Researcher: The binder covers a mostly helical patch on a bacterial monooxygenase, where leucines and prolines lie among charged and polar side chains.

The target sequence is: MATLLQLHFAFNGPFGNEMAEQLRPLAETINQEPGFLWKVWTESEKNHEAGGIYLFASEETALAYLEKHTARLKNLGVEEVIAKVFDVNIPLSQINKAKLD

The starting minibinder, 93 residues long, is: HLSAPEVVRQFQEQFPGDRRRKLRRFLRRIARRSDSAELRRAARRVLRAFRRAVRGRAAGYRAFNRAFLRFMILMAADGRDDLLAQVGRNFLQ

How do they fit together?

Modeller: The binder's fourth helix lies across target Gln22, Pro25 and Leu26 and reaches target Arg72 and Leu76. Its fifth helix meets target Arg72, Asn75 and Leu76. All structures and binding effects here are computed estimates that only experiments could confirm.

Researcher: With the start as the running best, what does the binder substitution R70D do?

Modeller: It is predicted to bind far worse. Binder Arg70, in helix four, hydrogen-bonds to the backbone of target Glu21 and Gln22 and rests against Pro25. Aspartate only grazes Gln22, and binder Arg66 and Leu69 lose contacts too. It is probably too short, and its charge may repel target Glu21.

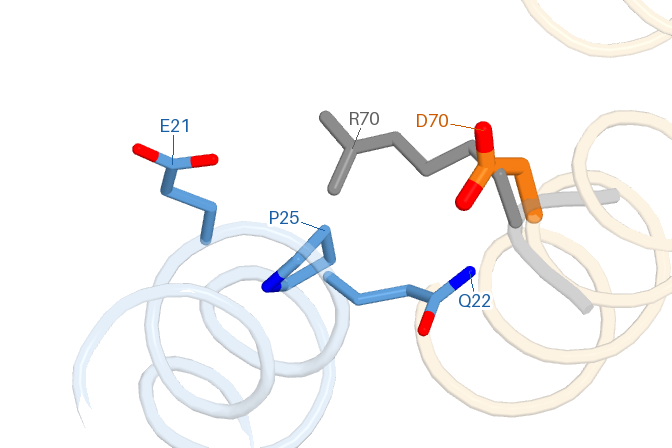
R70D is shown with the old side chain gray, the new one orange, and target Glu21, Gln22 and Pro25 blue. In every panel, a dashed line is a polar contact in that particular model; the description keeps to bonds found in a majority of the models.

Researcher: What about A76I, further along that helix?

Modeller: Predicted affinity rises, and this candidate becomes the running best. Like alanine, isoleucine touches target Arg72, but now binder Asp81 and Leu84 also press against that arginine. The larger hydrophobic group may help seat its long side chain.

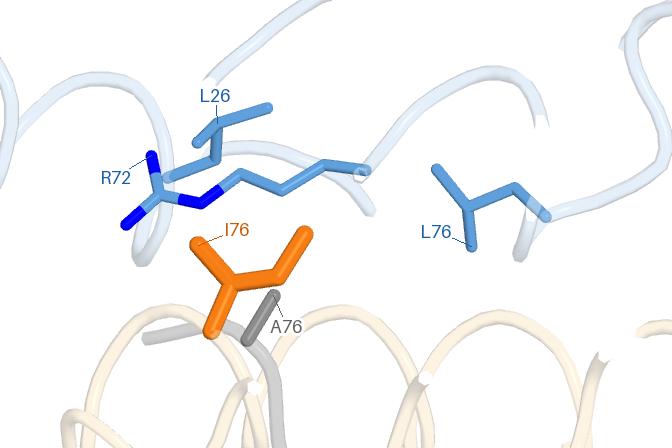
A76I appears beside target Leu26, Arg72 and Leu76.

Researcher: How does R70A fare on that background?

Modeller: It is expected to hurt, so it is dropped. Alanine gives up the hydrogen bonds to the backbone of target Glu21 and Gln22 and the contact with Pro25, while binder Arg66 loses its bond to target Gln22. Since alanine adds no negative charge, arginine's own interactions seem to matter.

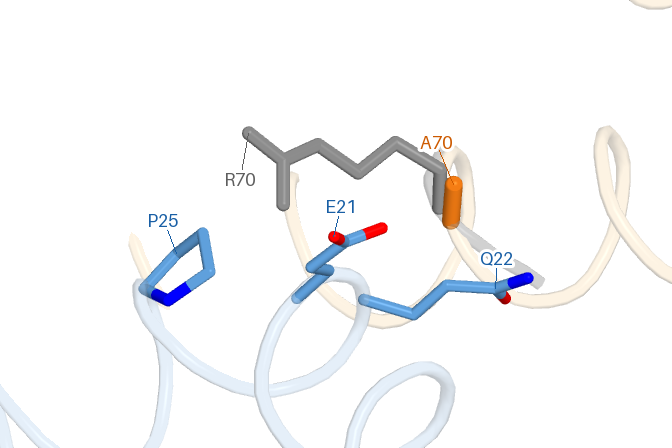
R70A is drawn with target Glu21, Gln22 and Pro25.

Researcher: And M72R, also in helix four?

Modeller: The modelled interaction gets much weaker. The new arginine touches target Leu76 as methionine does, and binder Ile73 gains contact there. However, binder Arg66, Leu84 and Leu92 lose interactions with target Gln22, Arg72 and Leu76, respectively. A positive charge beside that leucine may unsettle the wider fit.

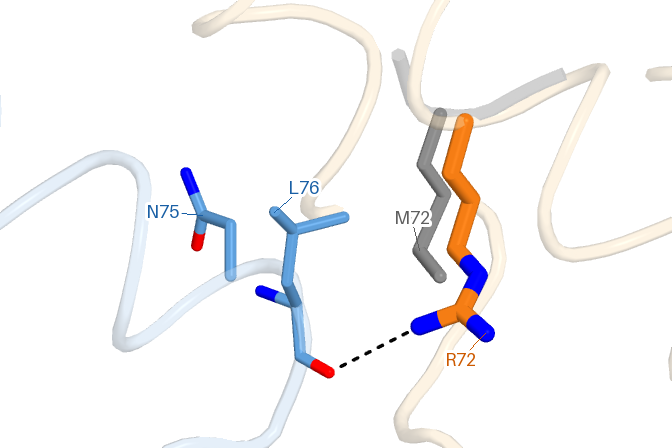
M72R is shown near target Asn75 and Leu76.

Researcher: What happens with I76Q?

Modeller: Predicted affinity falls sharply. Binder Ile76 lies against target Arg72, whereas with glutamine the binder cannot be placed reliably, so there are no new contacts to interpret. A polar amide plausibly suits this partly hydrophobic spot poorly.

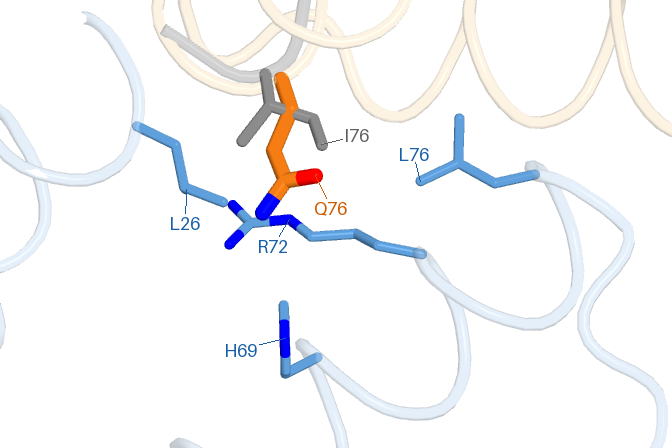
I76Q appears among target Leu26, His69, Arg72 and Leu76.

Researcher: What does R66D do, earlier in the helix?

Modeller: This candidate is predicted to bind more weakly. Binder Arg66 forms a salt bridge with target Glu18 and a backbone hydrogen bond with Gln22. Aspartate instead puts a negative charge near Glu18, suggesting repulsion. Binder Arg70 also trades its bonds to the target backbone and its Pro25 contact for a salt bridge with target Glu21 and packing against Gln22.

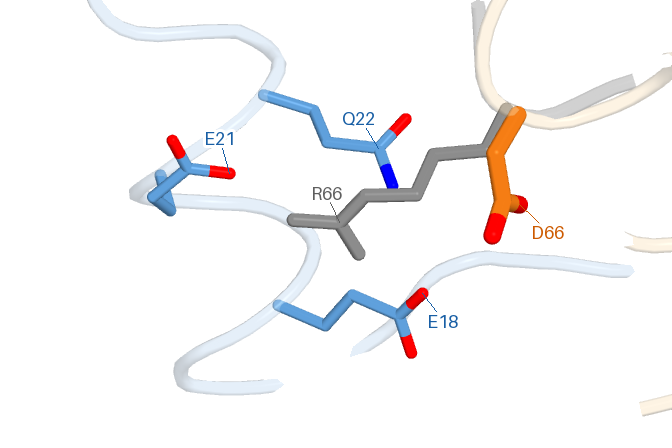
R66D is shown with target Glu18, Glu21 and Gln22.

Researcher: How about the pair L69I+Q93L?

Modeller: Together they are expected to hurt. Binder Leu69, in helix four, rests on target Pro14, while isoleucine only brushes Pro14 and Gln22. At the binder's tail, either residue at position 93 scarcely reaches the target. Isoleucine's different branching may loosen the fit, but neither substitution is assessed alone.

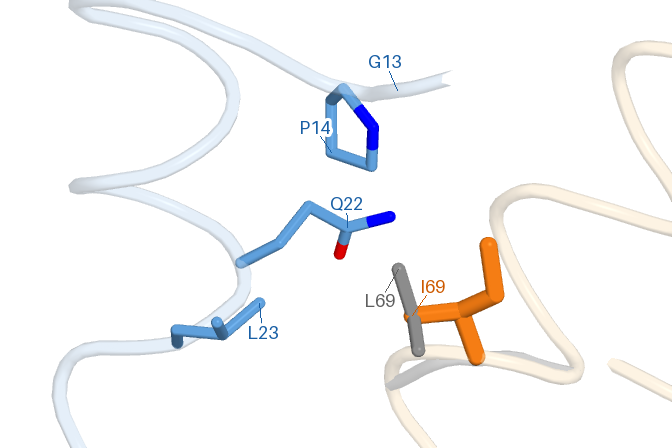
L69I appears beside target Gly13, Pro14, Gln22 and Leu23.

Researcher: And A77V+L92P?

Modeller: Predicted affinity is about unchanged, and the running best stays. In helix four, valine keeps alanine's contact with target Pro25. In helix five, proline gives up leucine's contact with target Leu76. Binder Leu69 gains target Gln22, while binder Ile73 loses Pro25. These effects could be small or could cancel.

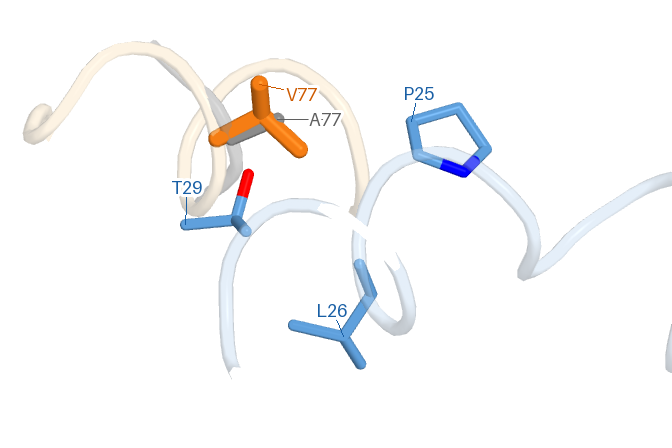
A77V is drawn with target Pro25, Leu26 and Thr29.

Researcher: What comes of Y61V+D78N?

Modeller: The pair is predicted to bind more tightly and joins A76I in the running best. Both positions are in helix four, and neither holds a lasting target contact before or after. Binder His1 gains contact with target His48, but the contacts do not really explain the gain or show which substitution matters.

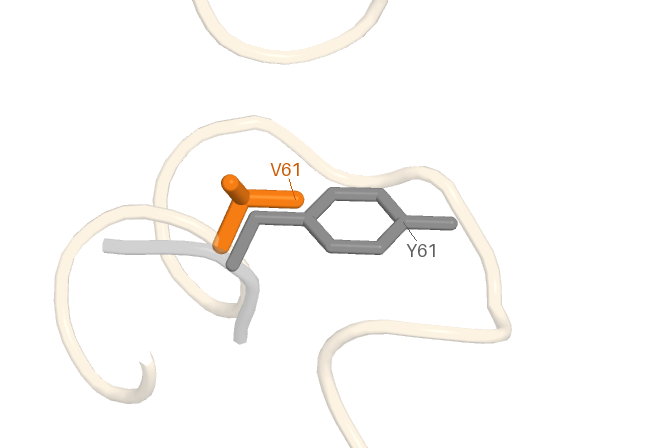
Y61V is shown with no target residue close enough to draw.

Researcher: What about P16T, in a binder loop?

Modeller: The modelled interaction stays about as strong, and the substitution is not kept. Neither proline nor threonine consistently touches the target from this loop.

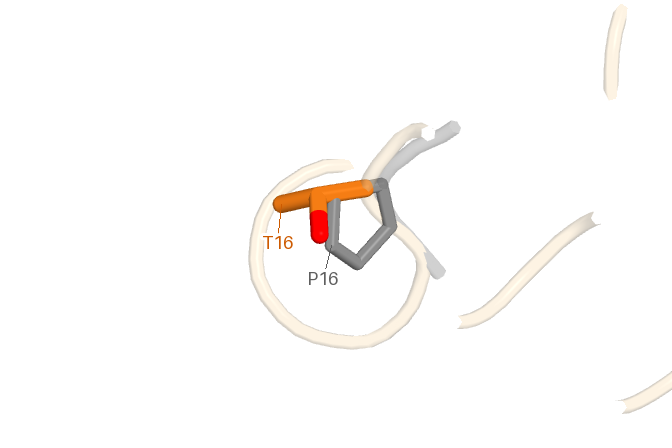
P16T appears without target residues, as none is near enough.

Researcher: How does A85G fare in helix five?

Modeller: It is predicted to bind much more weakly. Binder Ala85 only skims target Asn75. Glycine loses that touch, and neighbouring binder Leu84 comes off target Leu76. Glycine's flexibility may destabilize the helix, which would explain a large cost at such a light contact.

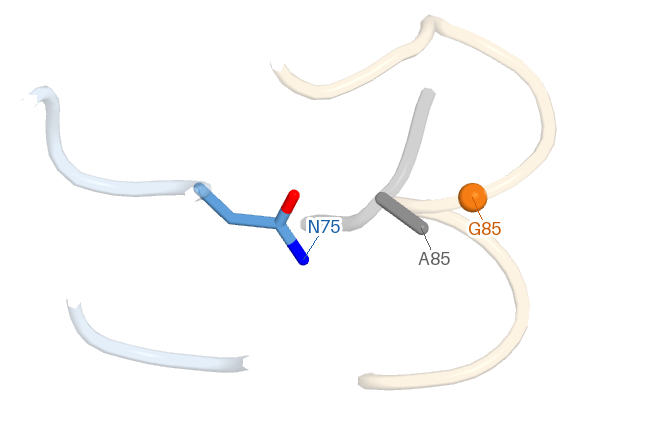
A85G is shown beside target Asn75.

Researcher: And G88T, a turn further on?

Modeller: Predicted affinity falls. Where glycine hardly reaches target Asn75, threonine lies against it and hydrogen-bonds to its backbone, and binder Leu69 and Ile73 gain contacts too. Yet binder Leu84 loses target Arg72 and Leu76, and binder Leu92 also loses Leu76. The added bulk may displace helix five from more useful packing.

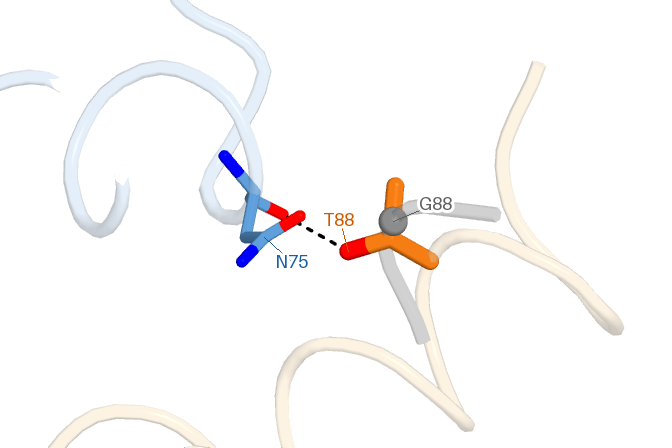
G88T is drawn next to target Asn75.

Researcher: What does L92I do, near the end of that helix?

Modeller: It is expected to help, and it enters the running best. Leucine sits against target Leu76, whereas isoleucine only brushes target Lys74, Asn75, Leu76 and Gly77. These lighter contacts do not explain the improvement.

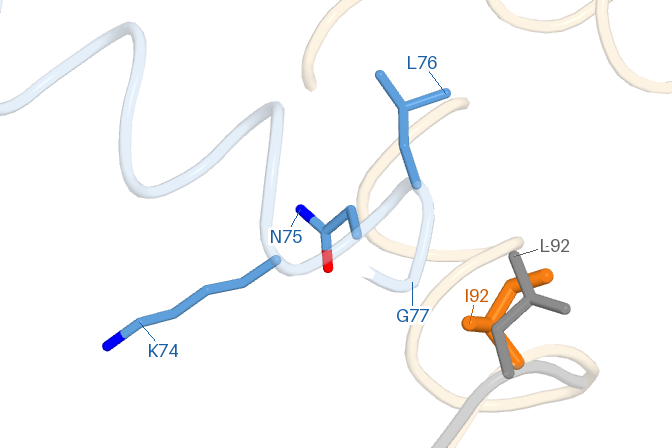
L92I appears with target Lys74, Asn75, Leu76 and Gly77.

Researcher: What about L84F+A85L, in the same helix?

Modeller: That candidate is predicted to bind far worse. Phenylalanine keeps binder Leu84's contacts with target Arg72 and Asn75, adding contact with Leu76 and a backbone hydrogen bond to Asn75. Binder Leu85 meets Asn75 more fully than alanine, but binder Asp81 loses its packing against Arg72. The larger pair may crowd this surface, though their effects cannot be separated.

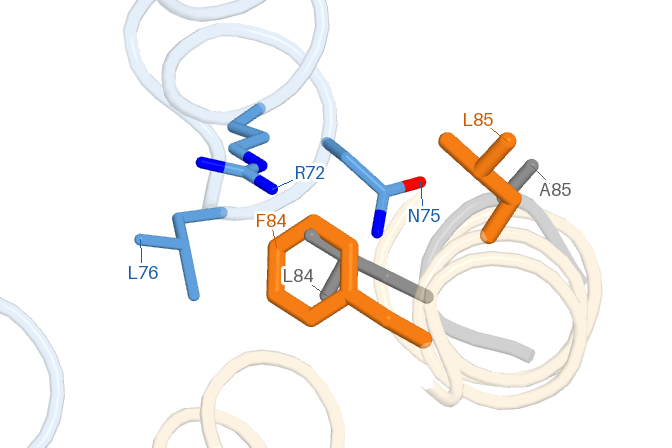
L84F+A85L is shown with target Arg72, Asn75 and Leu76.

Researcher: And I76V+D81S?

Modeller: The modelled interaction gets far weaker. In the running best, binder Ile76 touches target Leu26 and Arg72, and binder Asp81, in helix five, lies against Arg72 and forms a salt bridge with it. The candidate has no dependable bound arrangement. Valine is smaller and serine lacks the charge, so either or both could weaken the hold on that arginine.

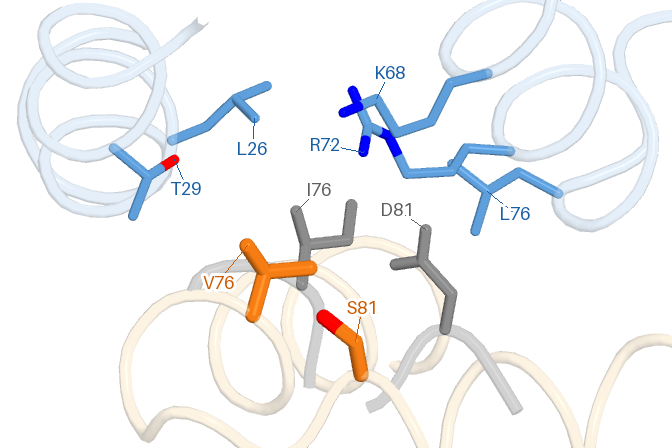
I76V+D81S appears among target Leu26, Thr29, Lys68, Arg72 and Leu76.

Researcher: How does M72Q+M75L do in helix four?

Modeller: Predicted affinity holds roughly level, so the running best is retained. Glutamine preserves methionine's contact with target Leu76, and binder position 75 makes no persistent contact either way. This hints that the trouble with M72R is charge or length more than polarity, although M75L could mask a cost.

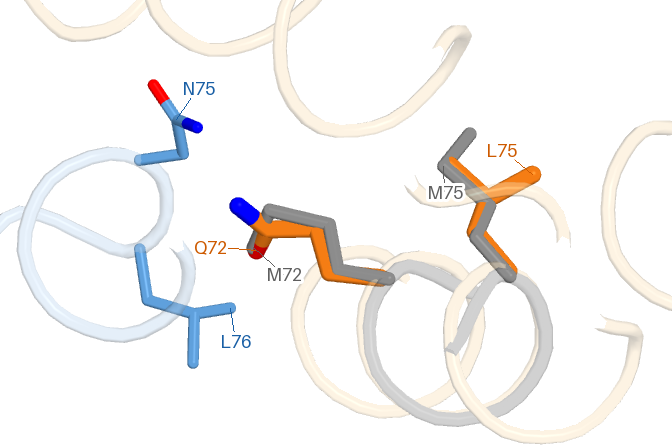
M72Q+M75L is drawn near target Asn75 and Leu76.

Researcher: What happens with I76Y?

Modeller: It is predicted to bind worse. Tyrosine keeps isoleucine's contacts with target Leu26 and Arg72, and adds packing and a hydrogen bond with target His69. The contacts alone do not explain the loss, but the large ring may fit less comfortably than isoleucine.

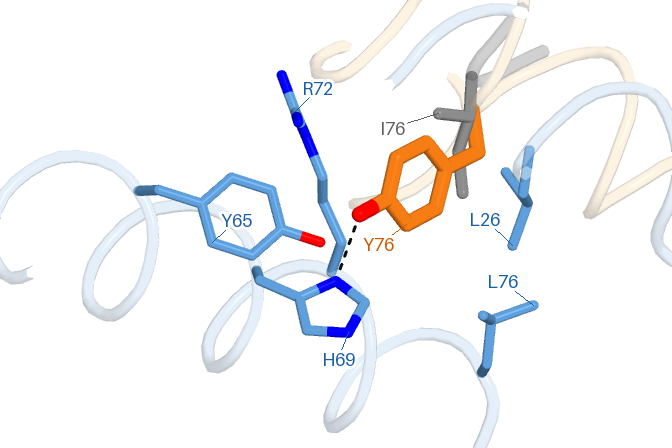
I76Y is shown among target Leu26, Tyr65, His69, Arg72 and Leu76.

Researcher: Which candidate ranks highest overall?

Modeller: The one carrying Y61V+A76I+D78N+L92I. It is predicted to bind far better than the start, with a confidently modelled interface.

Its sequence is: HLSAPEVVRQFQEQFPGDRRRKLRRFLRRIARRSDSAELRRAARRVLRAFRRAVRGRAAGVRAFNRAFLRFMILMIANGRDDLLAQVGRNFIQ

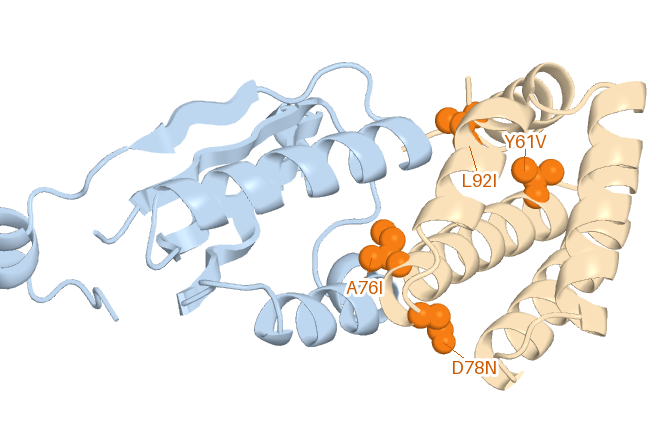
The whole final complex shows the target in pale blue, the binder in pale orange, and side chains that differ from the start as orange spheres.

Researcher: So what does this target want from a binder?

Modeller: The predictions favor arginines at binder positions 66 and 70, facing target Glu18, Glu21 and Gln22. They also favor surrounding target Arg72 with a medium-sized hydrophobic side chain, binder Ile76, alongside acidic Asp81 and Leu84. Binder Leu69, Ile73, Leu74 and Ala77 supply nonpolar packing across target Pro14, Leu23, Pro25 and Leu26, while an uncharged residue at binder position 72 meets target Leu76. Binder Ile92 and the pair Val61 and Asn78 are favored for unclear reasons.

On the binder, the predictions argue against aspartate at 66 or 70, alanine at 70, arginine at 72, glutamine or tyrosine at 76, glycine at 85, threonine at 88, and enlarging 84 and 85 together. Extra contacts alone do not raise predicted affinity, and preserving the fit of both helices appears to matter more.